The target was a dinitrogenase iron-molybdenum cofactor biosynthesis domain-containing protein from Candidatus Acetothermia bacterium.

Target sequence: MRIAITSLGAGLGARLDPHFGKCKQLLIIDDNDRFDAWHSPTGGDSGGQGVSLAARLTGTECDAIITGVINPQAYDVLRESGIAVYLADKGSILELVELARNGSLQPSTREQVESSFSARSAECHQATDSG

Starting minibinder sequence: GSLDEEKILKIEPRLIRVDDEDGEAEFEFRVEGDDREYRFRMSLEAVEFWARRNGLPPSRIEKWVQELIEKDPRFRRYLLRDAEHVIRRERRRR

The predicted pose of the binder on its target:
């Protein structure tokens, strides 16, 4: 299972970067746990939508991607290419990859992607209480 | 000459520091024929996850890492893959 994952760092010991469209790194991990790291893969993407990153991923033969918040258009590009999408809020790369490989994570639906994207986009700054 | 990935698999990463403030463990290693000291970091969350999967009793991070390296070939392989990546990156920068 060849897995892409958005990451805060360039190594397998890093933590998830939940933001697909603005991720710092993207790791592509093969069946032997060798990986490539794409540095700042969304650089210059106007609008920060991640659709061009999704299109780039379709050329990599990934079976799946793990991320947190992703534009539904980017999700559609990935799904149309047969790439499963797993959503996670947080966690280490090693934890999430293991959970995806052993079937403990379920692929996300488009509705879940829409809900996650809308909630994160609309109210990040308004979620703080008055304290 | 050339240092291929199969020779990298003979490397033994060693835990040298636990940084509780950043929530990371730091490893060092050396490569035959290269006097440089290489380092990489791993989140404590990753160590804790793998300790739990191996059924290890509560312990200090240092003891968990030691037991995981000895008992879990997958954990050891992940460390070697991070080392491999660090070597490739450092060689490209030079």
């Amino acid at each position: 299972m060849r897995i892409a994952i958005t990451s805060l760092g360039a190594g397998l010991g890093a933590r998830l970067d939940p933001h697909f469209g603005k991720c710092k790194q993207l790791l592509i991990i093969d069946d032997n746990d060798r990986f490539d790291a794409w540095h700042s893969p969304t650089g210059g993407d106007s609008g920060g939508q991640g659709v061009s990153l999704a299109a780039r991923l379709t050329g990599t033969e990934c079976d799946a991607i793990i991320t947190g918040v992703i534009n539904p258009q980017a999700y559609d590009v990935l799904r149309e290419s047969g790439i499963a999408v797993y959503l996670a809020d947080k966690g280490s790369i090693l934890e999430l990859v293991e959970l995806a490989r052993n079937g403990s994570l379920q692929p996300s639906t488009r509705e879940q992607v829409e809900s996650s994207f809308s909630a994160r986009s609309a109210e990040c700054h308004q979620a703080t209480d008055s304290g | 000459g050339s240092l291929d990935e199969e020779k990298i698999l003979k490397i033994e990463p060693r835990l040298i520091r636990v940084d509780d403030e950043d929530g990371e463990a730091e490893f060092e290693f050396r490569v035959e024929g290269d006097d440089r000291e290489y380092r990489f970091r791993m989140s404590l969350e990753a160590v804790e996850f793998w300790a739990r999967r191996n059924g290890l009793p509560p312990s200090r991070i240092e003891k968990w890492v030691q037991e995981l390296i000895e008992k879990d070939p997958r954990f050891r392989r992940y460390l070697l893959r991070d080392a491999e990546h660090v070597i490739r990156r450092e060689r490209r920068r030079r």

All structures and binding outcomes described here were predicted by computation, and none was measured in an assay.

The first design was S43A+W50P+R60G. In the binder's third strand, Ser43 hydrogen-bonded to the backbone of target Gly13 and rested against target Arg15. Binder Trp50, in the second helix, lay against target Glu98, while the binder's loop residue Arg60 had no lasting contact. The combination was predicted to hurt binding badly, and no reliable complex emerged. Proline lacks the backbone NH that a helix needs, making W50P the likeliest cause, though it was not tested alone. The starting sequence remained the parent sequence.

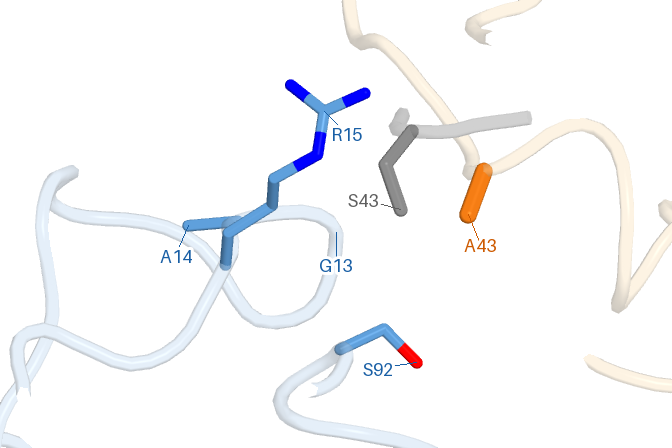
S43A overlaid on the parent pose near target Gly13, Ala14, Arg15 and Ser92, with the old side chain gray, the new one orange and target residues blue. Dashes in these pictures mark polar contacts in a single prediction; only those that persist from model to model count as bonds in the text.

E5Y+E45L+E84K replaced three binder glutamates. Glu5 in the first helix and Glu84 in the fourth formed salt bridges with target Arg34, and Glu45 in the second paired with target Arg15. After these mutations, the binder was predicted to hold on far more loosely than the parent sequence, with no dependable placement. Removing acidic partners from both arginines, while bringing a lysine toward one, probably spoiled the charge match.

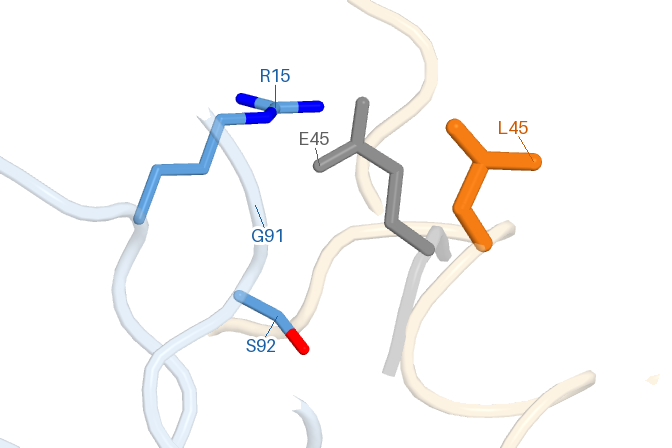
E45L overlaid on the parent pose, with target Arg15, Gly91 and Ser92.

E84D shortened the fourth-helix glutamate that paired with target Arg34 by one methylene group. The mutant's predicted binding was greatly diminished, and its position on the target was uncertain. Because the charge was unchanged, the result suggested that reach mattered, or that aspartate's lower helix propensity unsettled this part of the binder.

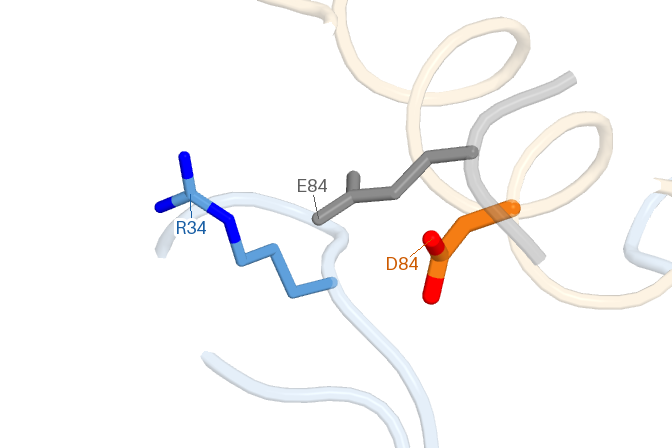
E84D overlaid on the parent pose beside target Arg34.

E45M+R81K+D82N changed the binder glutamate paired with target Arg15 and two neighbors in the fourth helix. Binder Arg81 hydrogen-bonded to the backbone of target Asn32 and lay along target Asp33 and Arg34. Binder Asp82 sat against the target loop at Gly11 and Leu12, hydrogen-bonding to its backbone at Leu12 and Gly13. The model indicated a much weaker interface and gave no trustworthy arrangement. Lysine and asparagine offer different hydrogen-bond patterns from the residues they replaced, and methionine cannot form a salt bridge, so any of the three could have contributed.

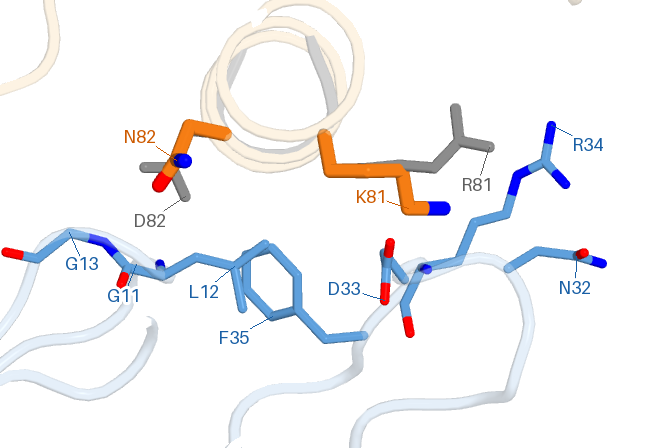
R81K+D82N overlaid on the parent pose, with target Gly11 to Gly13 and Asn32 to Phe35.

F49T+D82Y+E84G altered binder Phe49, which leaned on target Glu95 from the second helix, along with the loop-binding Asp82 and the Glu84 bridge to target Arg34. The computed verdict was sharply reduced binding, without a well-defined complex. Plausible causes included a lost aromatic surface, a bulky ring crowding the target loop, and a glycine that removed a charge and loosened the helix.

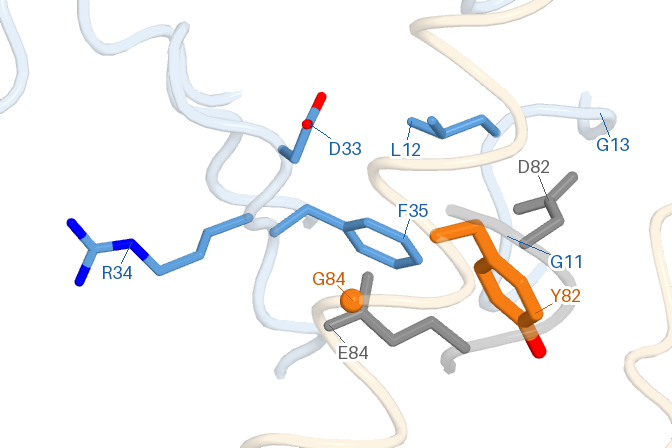
D82Y+E84G, with target Gly11 to Gly13 and Asp33 to Phe35.

R81Q put a neutral amide in place of the binder arginine that touched target Asn32, Asp33 and Arg34, the last of which carried a like charge. It was a large predicted loss for binding, and the new contacts could not be assigned. Arginine's long side chain and its hydrogen bond to the target backbone apparently outweighed any repulsion.

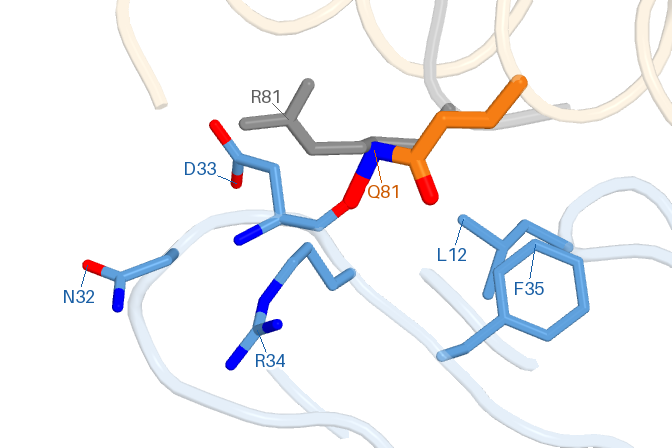
R81Q, with target Leu12 and Asn32 to Phe35.

Next came D82V, at the fourth-helix aspartate that hydrogen-bonded to the backbone of target Leu12 and Gly13. It was predicted to hurt binding severely, leaving no credible bound structure. Valine's side chain cannot accept hydrogen bonds, so it may have covered the target's backbone groups without satisfying them. Its branched shape also suits helices poorly.

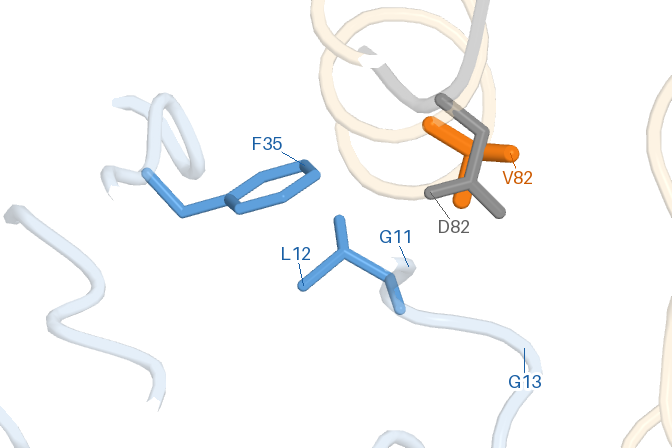
D82V overlaid on the parent pose, with target Gly11, Leu12, Gly13 and Phe35.

R74G+D82S+E84M changed three residues along the binder's fourth helix: Arg74, salt-bridged to target Glu98; Asp82, at the target loop; and Glu84, paired with target Arg34. Afterward the modelled hold was far looser than that of the parent sequence, and the docking was unresolved. Losing two salt bridges and shortening the loop contact probably left this helix poorly attached.

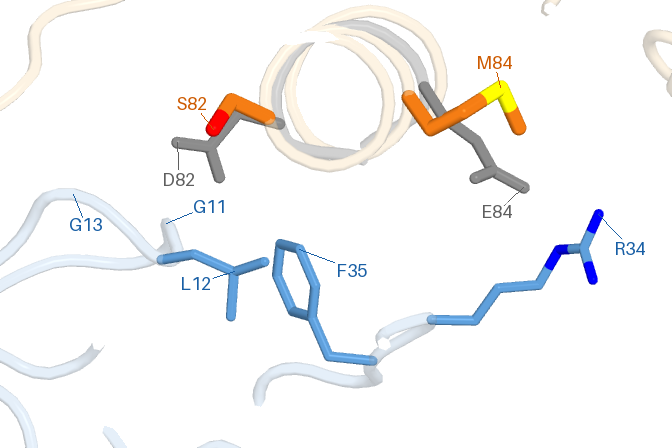
D82S+E84M overlaid on the parent pose, with target Gly11 to Gly13, Arg34 and Phe35.

S43E introduced an acid at the binder strand position that hydrogen-bonded to target Gly13 and touched target Arg15. Predicted binding was diminished in this mutant. Binder Glu43 formed a salt bridge with target Arg15 and touched target Ser92, and binder Tyr78 gained contact with target Leu12. However, the hydrogen bonds to target Gly13 disappeared, as did the bridge from binder Arg53 to target Glu98. The new charge pair seemed a poor trade for backbone pairing.

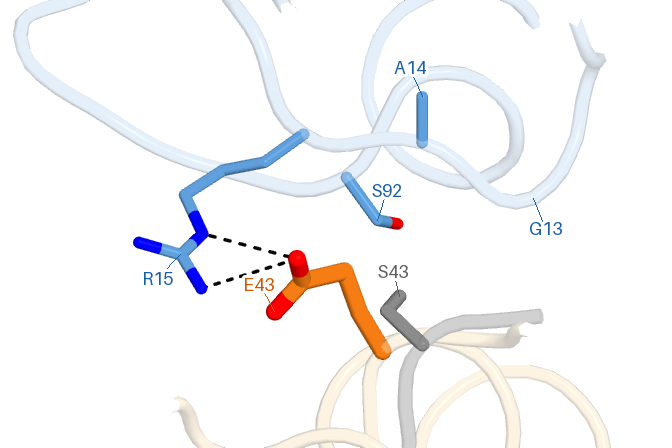
S43E, with target Gly13, Ala14, Arg15 and Ser92.

A46F+F49N+W50H reshaped the binder's second helix, where Ala46, Phe49 and Trp50 met target Leu94, Glu95 and Glu98, respectively. According to the model, it weakened the interface greatly, and the binder found no convincing position. Phenylalanine may have been too large for the alanine's space, while the other mutations reduced the nonpolar surface covering the target helix.

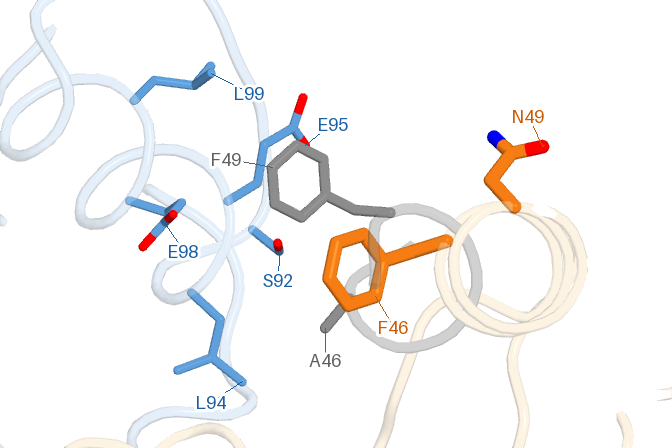
A46F+F49N overlaid on the parent pose, with target Leu94, Glu95, Glu98 and Leu99.

D22A+R81N+H85L involved binder Asp22, a loop residue that only grazed target Arg15; binder Arg81, against target Asn32 to Arg34; and binder His85, which met target Phe35 from the fourth helix. The predicted verdict was much reduced binding, with no interpretable contacts. This resembled R81Q, where another short amide replaced the arginine, although the accompanying mutations could have added to the damage.

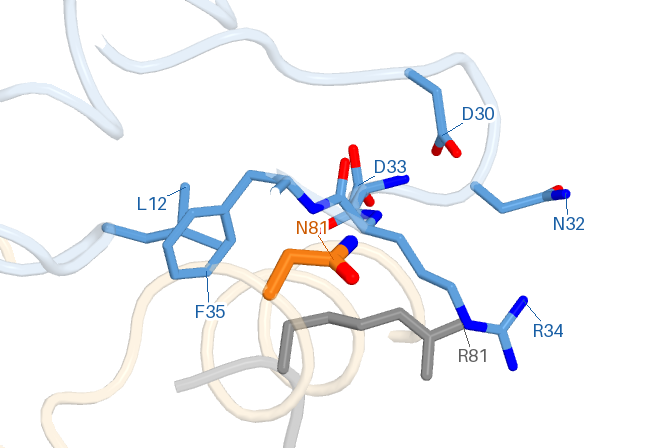
R81N overlaid on the parent pose, with target Leu12, Asp30 and Asn32 to Phe35.

E5Q+R77Y+D82F replaced binder Glu5, paired with target Arg34; binder Arg77, paired with target Asp33 from the fourth helix; and binder Asp82, at the target loop. It was a heavy loss for computed binding and yielded no reliable structure of the pair. As with valine, a nonpolar side chain at position 82 could not hydrogen-bond to the loop, and the missing salt bridges were a possible further cost.

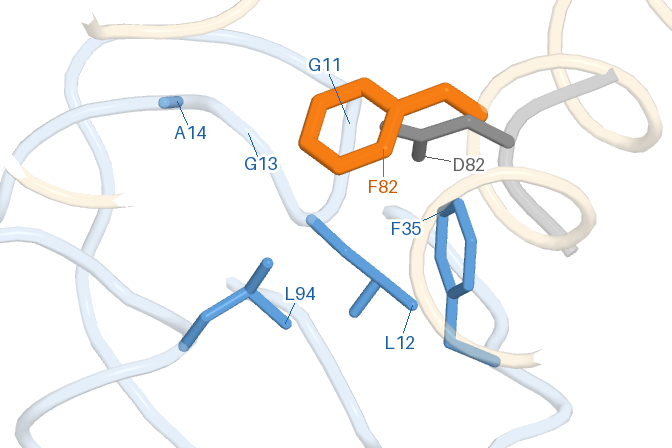
D82F overlaid on the parent pose, with target Gly11 to Ala14, Phe35 and Leu94.

The next design was D35P+F49W+R53K. Binder Asp35 lay in a loop without persistent target contact, while binder Phe49 touched target Glu95 and binder Arg53 bridged to target Glu98, both from the second helix. The combination was predicted to help binding and became the parent sequence. Binder Trp49 spread across target Glu95, Glu98 and Leu99, and binder Tyr78 picked up target Leu12. Neither Pro35 nor Lys53 of the binder engaged the target consistently in this design. Wider coverage by the indole ring was the most plausible explanation, but no design separated its effect from the other two.

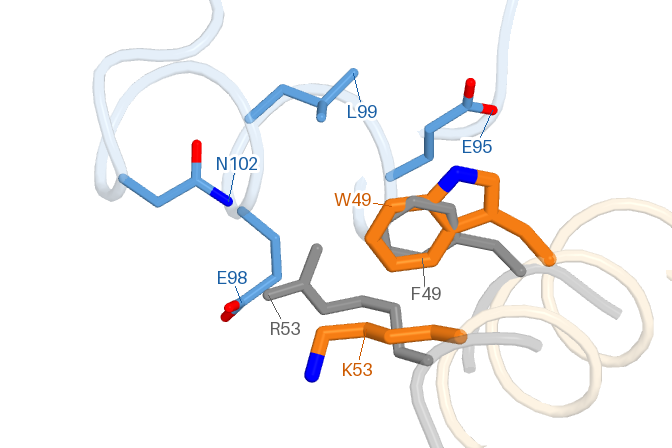
F49W+R53K, with target Glu95, Glu98, Leu99 and Asn102.

E5Y+Y78F+E84R changed both binder glutamates paired with target Arg34, together with binder Tyr78. That fourth-helix tyrosine sat among target Leu12, Asp33, Leu94 and Glu98 and hydrogen-bonded to the last. With these mutations, the binder was expected to hold far more loosely than the parent sequence, and it could not be placed with confidence. An arginine facing target Arg34 probably introduced repulsion, and losing the tyrosine hydroxyl may have compounded it.

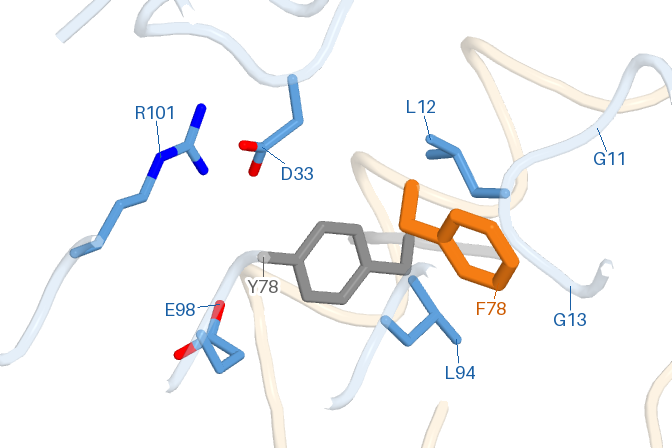
Y78F overlaid on the parent pose, with target Leu12, Asp33, Leu94, Glu98 and Arg101.

E5A trimmed the first-helix glutamate that formed a salt bridge with target Arg34. The mutant showed enhanced predicted binding and became the parent sequence. Binder Ala5 had no regular target contact. Elsewhere, binder Ala46 and Tyr78 gained contact with target Leu94 and Val97, respectively, while binder Ser43 lost a hydrogen bond to target Gly13. These shifts did not clearly explain the gain, but the salt bridge from position 5 was evidently dispensable.

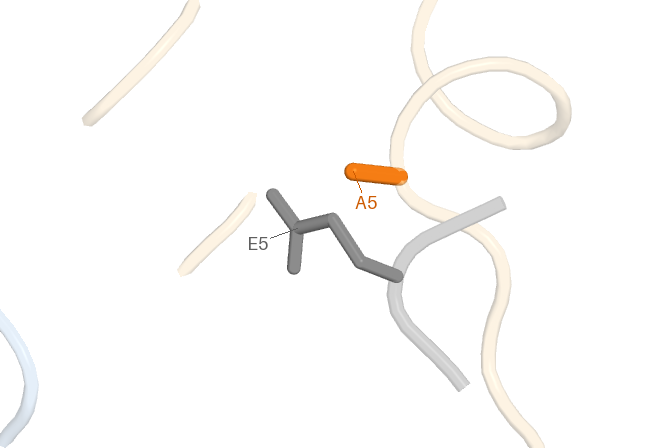
E5A, with the old binder overlaid on the new pose and no target residue close enough to draw.

A46Q+R77F+R88G changed binder Ala46, against target Leu94; binder Arg77, which bonded to the backbone of target Asn32 and paired with target Asp33; and binder Arg88, a fourth-helix residue without a stable contact. The model pointed to a far weaker interface, with no settled binding geometry. Both designs that enlarged position 46 fared badly, hinting at limited room, although the lost arginine contacts or a glycine within the helix could equally have been responsible here.

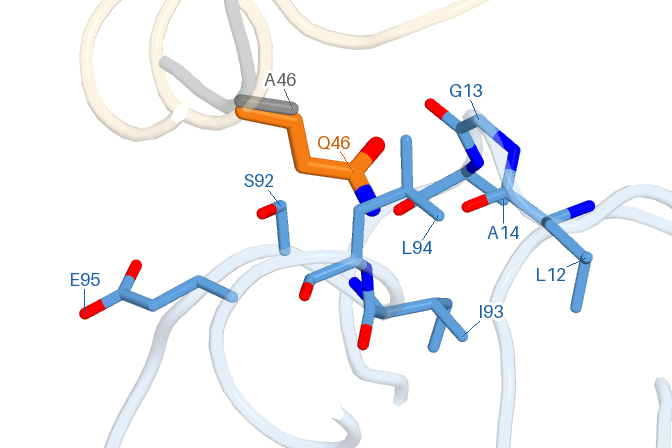
A46Q overlaid on the parent pose, with target Leu12 to Ala14 and Ser92 to Glu95.

D22K reversed the charge of a binder loop residue whose backbone, in this parent sequence, hydrogen-bonded to target Arg15. The verdict was reduced predicted binding. Binder Lys22 kept that bond, and binder Asp82 gained one to target Gly13, but binder Ala46 and Tyr78 lost their respective contacts with target Leu94 and Val97. A positive charge near the target arginine may have nudged the binder aside, though the contacts showed no direct repulsion.

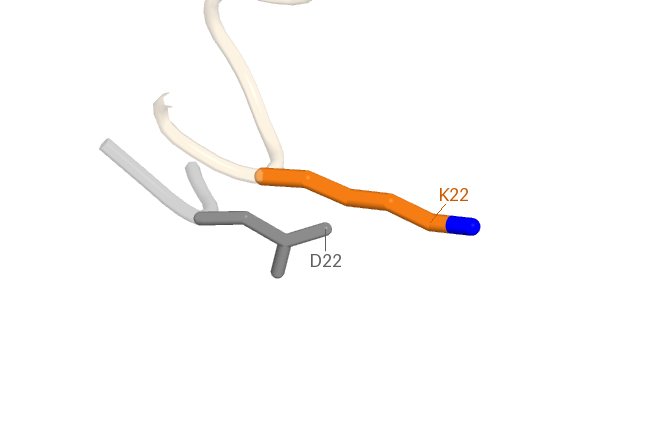
D22K, with no target residue close enough to draw.

G1S+M42F+S43A changed the binder's N-terminal glycine, which had no sustained contact, and two third-strand residues. Binder Met42 only brushed target Gly13 and Leu94, while binder Ser43 paired backbones with target Gly13 and touched target Arg15. The design was a predicted gain for binding and became the parent sequence. Binder Phe42 settled against target Gly13 and Leu94, Ala43 kept both interactions of the serine, and Ser1 stayed uninvolved. Binder Gly23 gained a backbone hydrogen bond to target Arg15, and binder Glu45 traded contact with target Gly91 for packing on that arginine and a bond to the backbone of target Ser92. Binder Ala46 lost target Leu94, and binder Arg77 lost its bond to target Asn32. Fuller packing by the phenyl ring was a likely, though unisolated, contributor. The tolerance of alanine here also supported suspecting the proline in the first design.

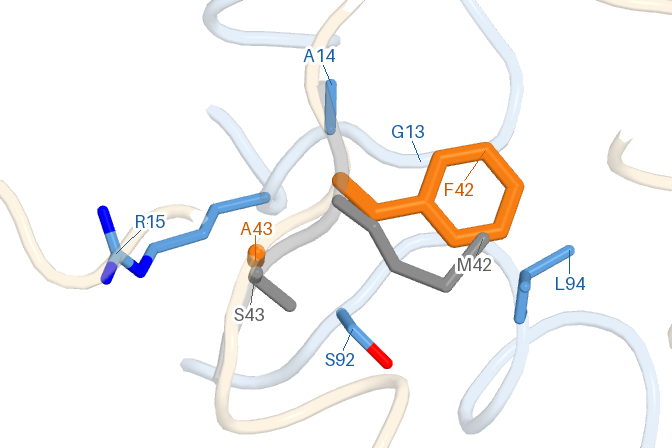
M42F+S43A, with target Gly13, Ala14, Arg15, Ser92 and Leu94.

D82Q returned to the binder aspartate that lay against target Gly11 and Leu12 and hydrogen-bonded to the target backbone at Leu12 and Gly13. It was predicted to leave binding about the same and was not carried forward. Binder Gln82 retained the bond to target Leu12. Elsewhere, binder Glu45 lost its bond to target Ser92, binder Trp50 its contact with target Leu94, and binder Lys53 the salt bridge it made to target Glu98 in the parent sequence. Set beside D82V, although in a different background, this suggested that hydrogen bonding mattered more here than negative charge.

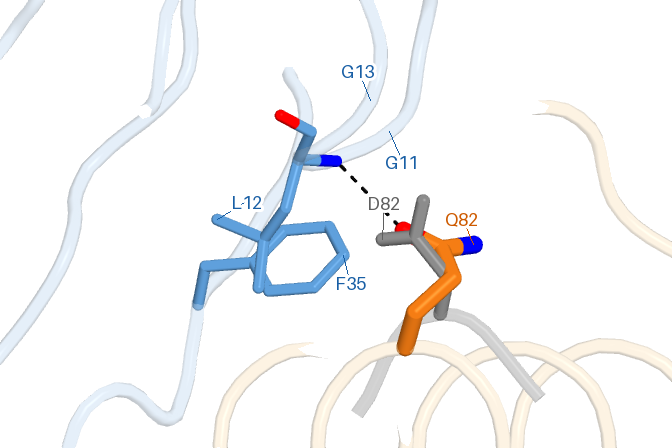
D82Q, with target Gly11, Leu12, Gly13 and Phe35.

The best design overall carried G1S+E5A+D35P+M42F+S43A+F49W+R53K. Its predicted binding was far better than that of the starting sequence, and its interface was modelled with confidence.

Best sequence: SSLDAEKILKIEPRLIRVDDEDGEAEFEFRVEGDPREYRFRFALEAVEWWARKNGLPPSRIEKWVQELIEKDPRFRRYLLRDAEHVIRRERRRR

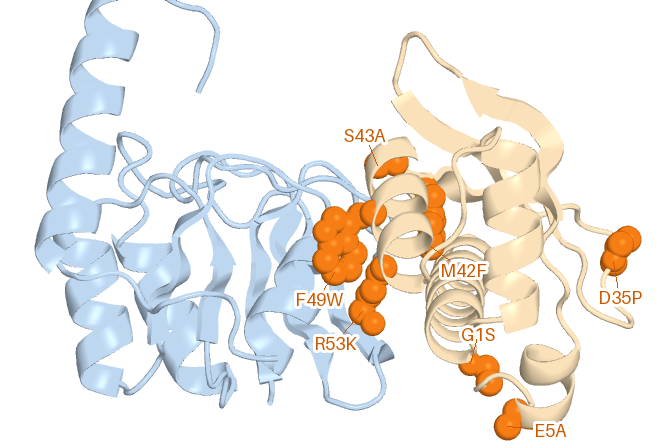
The whole final complex, with the target pale blue, the binder pale orange and side chains that differ from the start shown as orange spheres.

Taken together, the predictions favored a binder that hydrogen-bonded to the target's Gly11 to Gly13 loop and covered the nearby target helix with aromatic rings. At the loop, they preferred a small residue at binder position 43, serine or alanine, that preserved backbone pairing, and a hydrogen-bonding side chain at 82, aspartate or glutamine. Over target Leu94 to Leu99, the best design placed binder Phe42, Trp49, Trp50 and Tyr78, with a small Ala46 among them. The support for these rings came from contacts and combined mutations, so their individual worth remained uncertain.

Around that center, the clearest predicted preferences were for binder Arg81, lying along target Asn32 to Arg34, and binder Glu84, reaching target Arg34, since a single mutation at either was very costly. The best design also paired binder Glu45 with target Arg15, binder Arg77 with target Asp33, and binder Lys53 and Arg74 with target Glu98, and rested binder His85 on target Phe35. Salt bridges did not always pay: alanine outperformed glutamate at binder position 5, and glutamate at 43 was a setback. The predictions argued against shortening binder residue 81 or 84, making 82 nonpolar or placing lysine at 22, and more tentatively against bulk at 46 and proline or glycine within the contacting helices.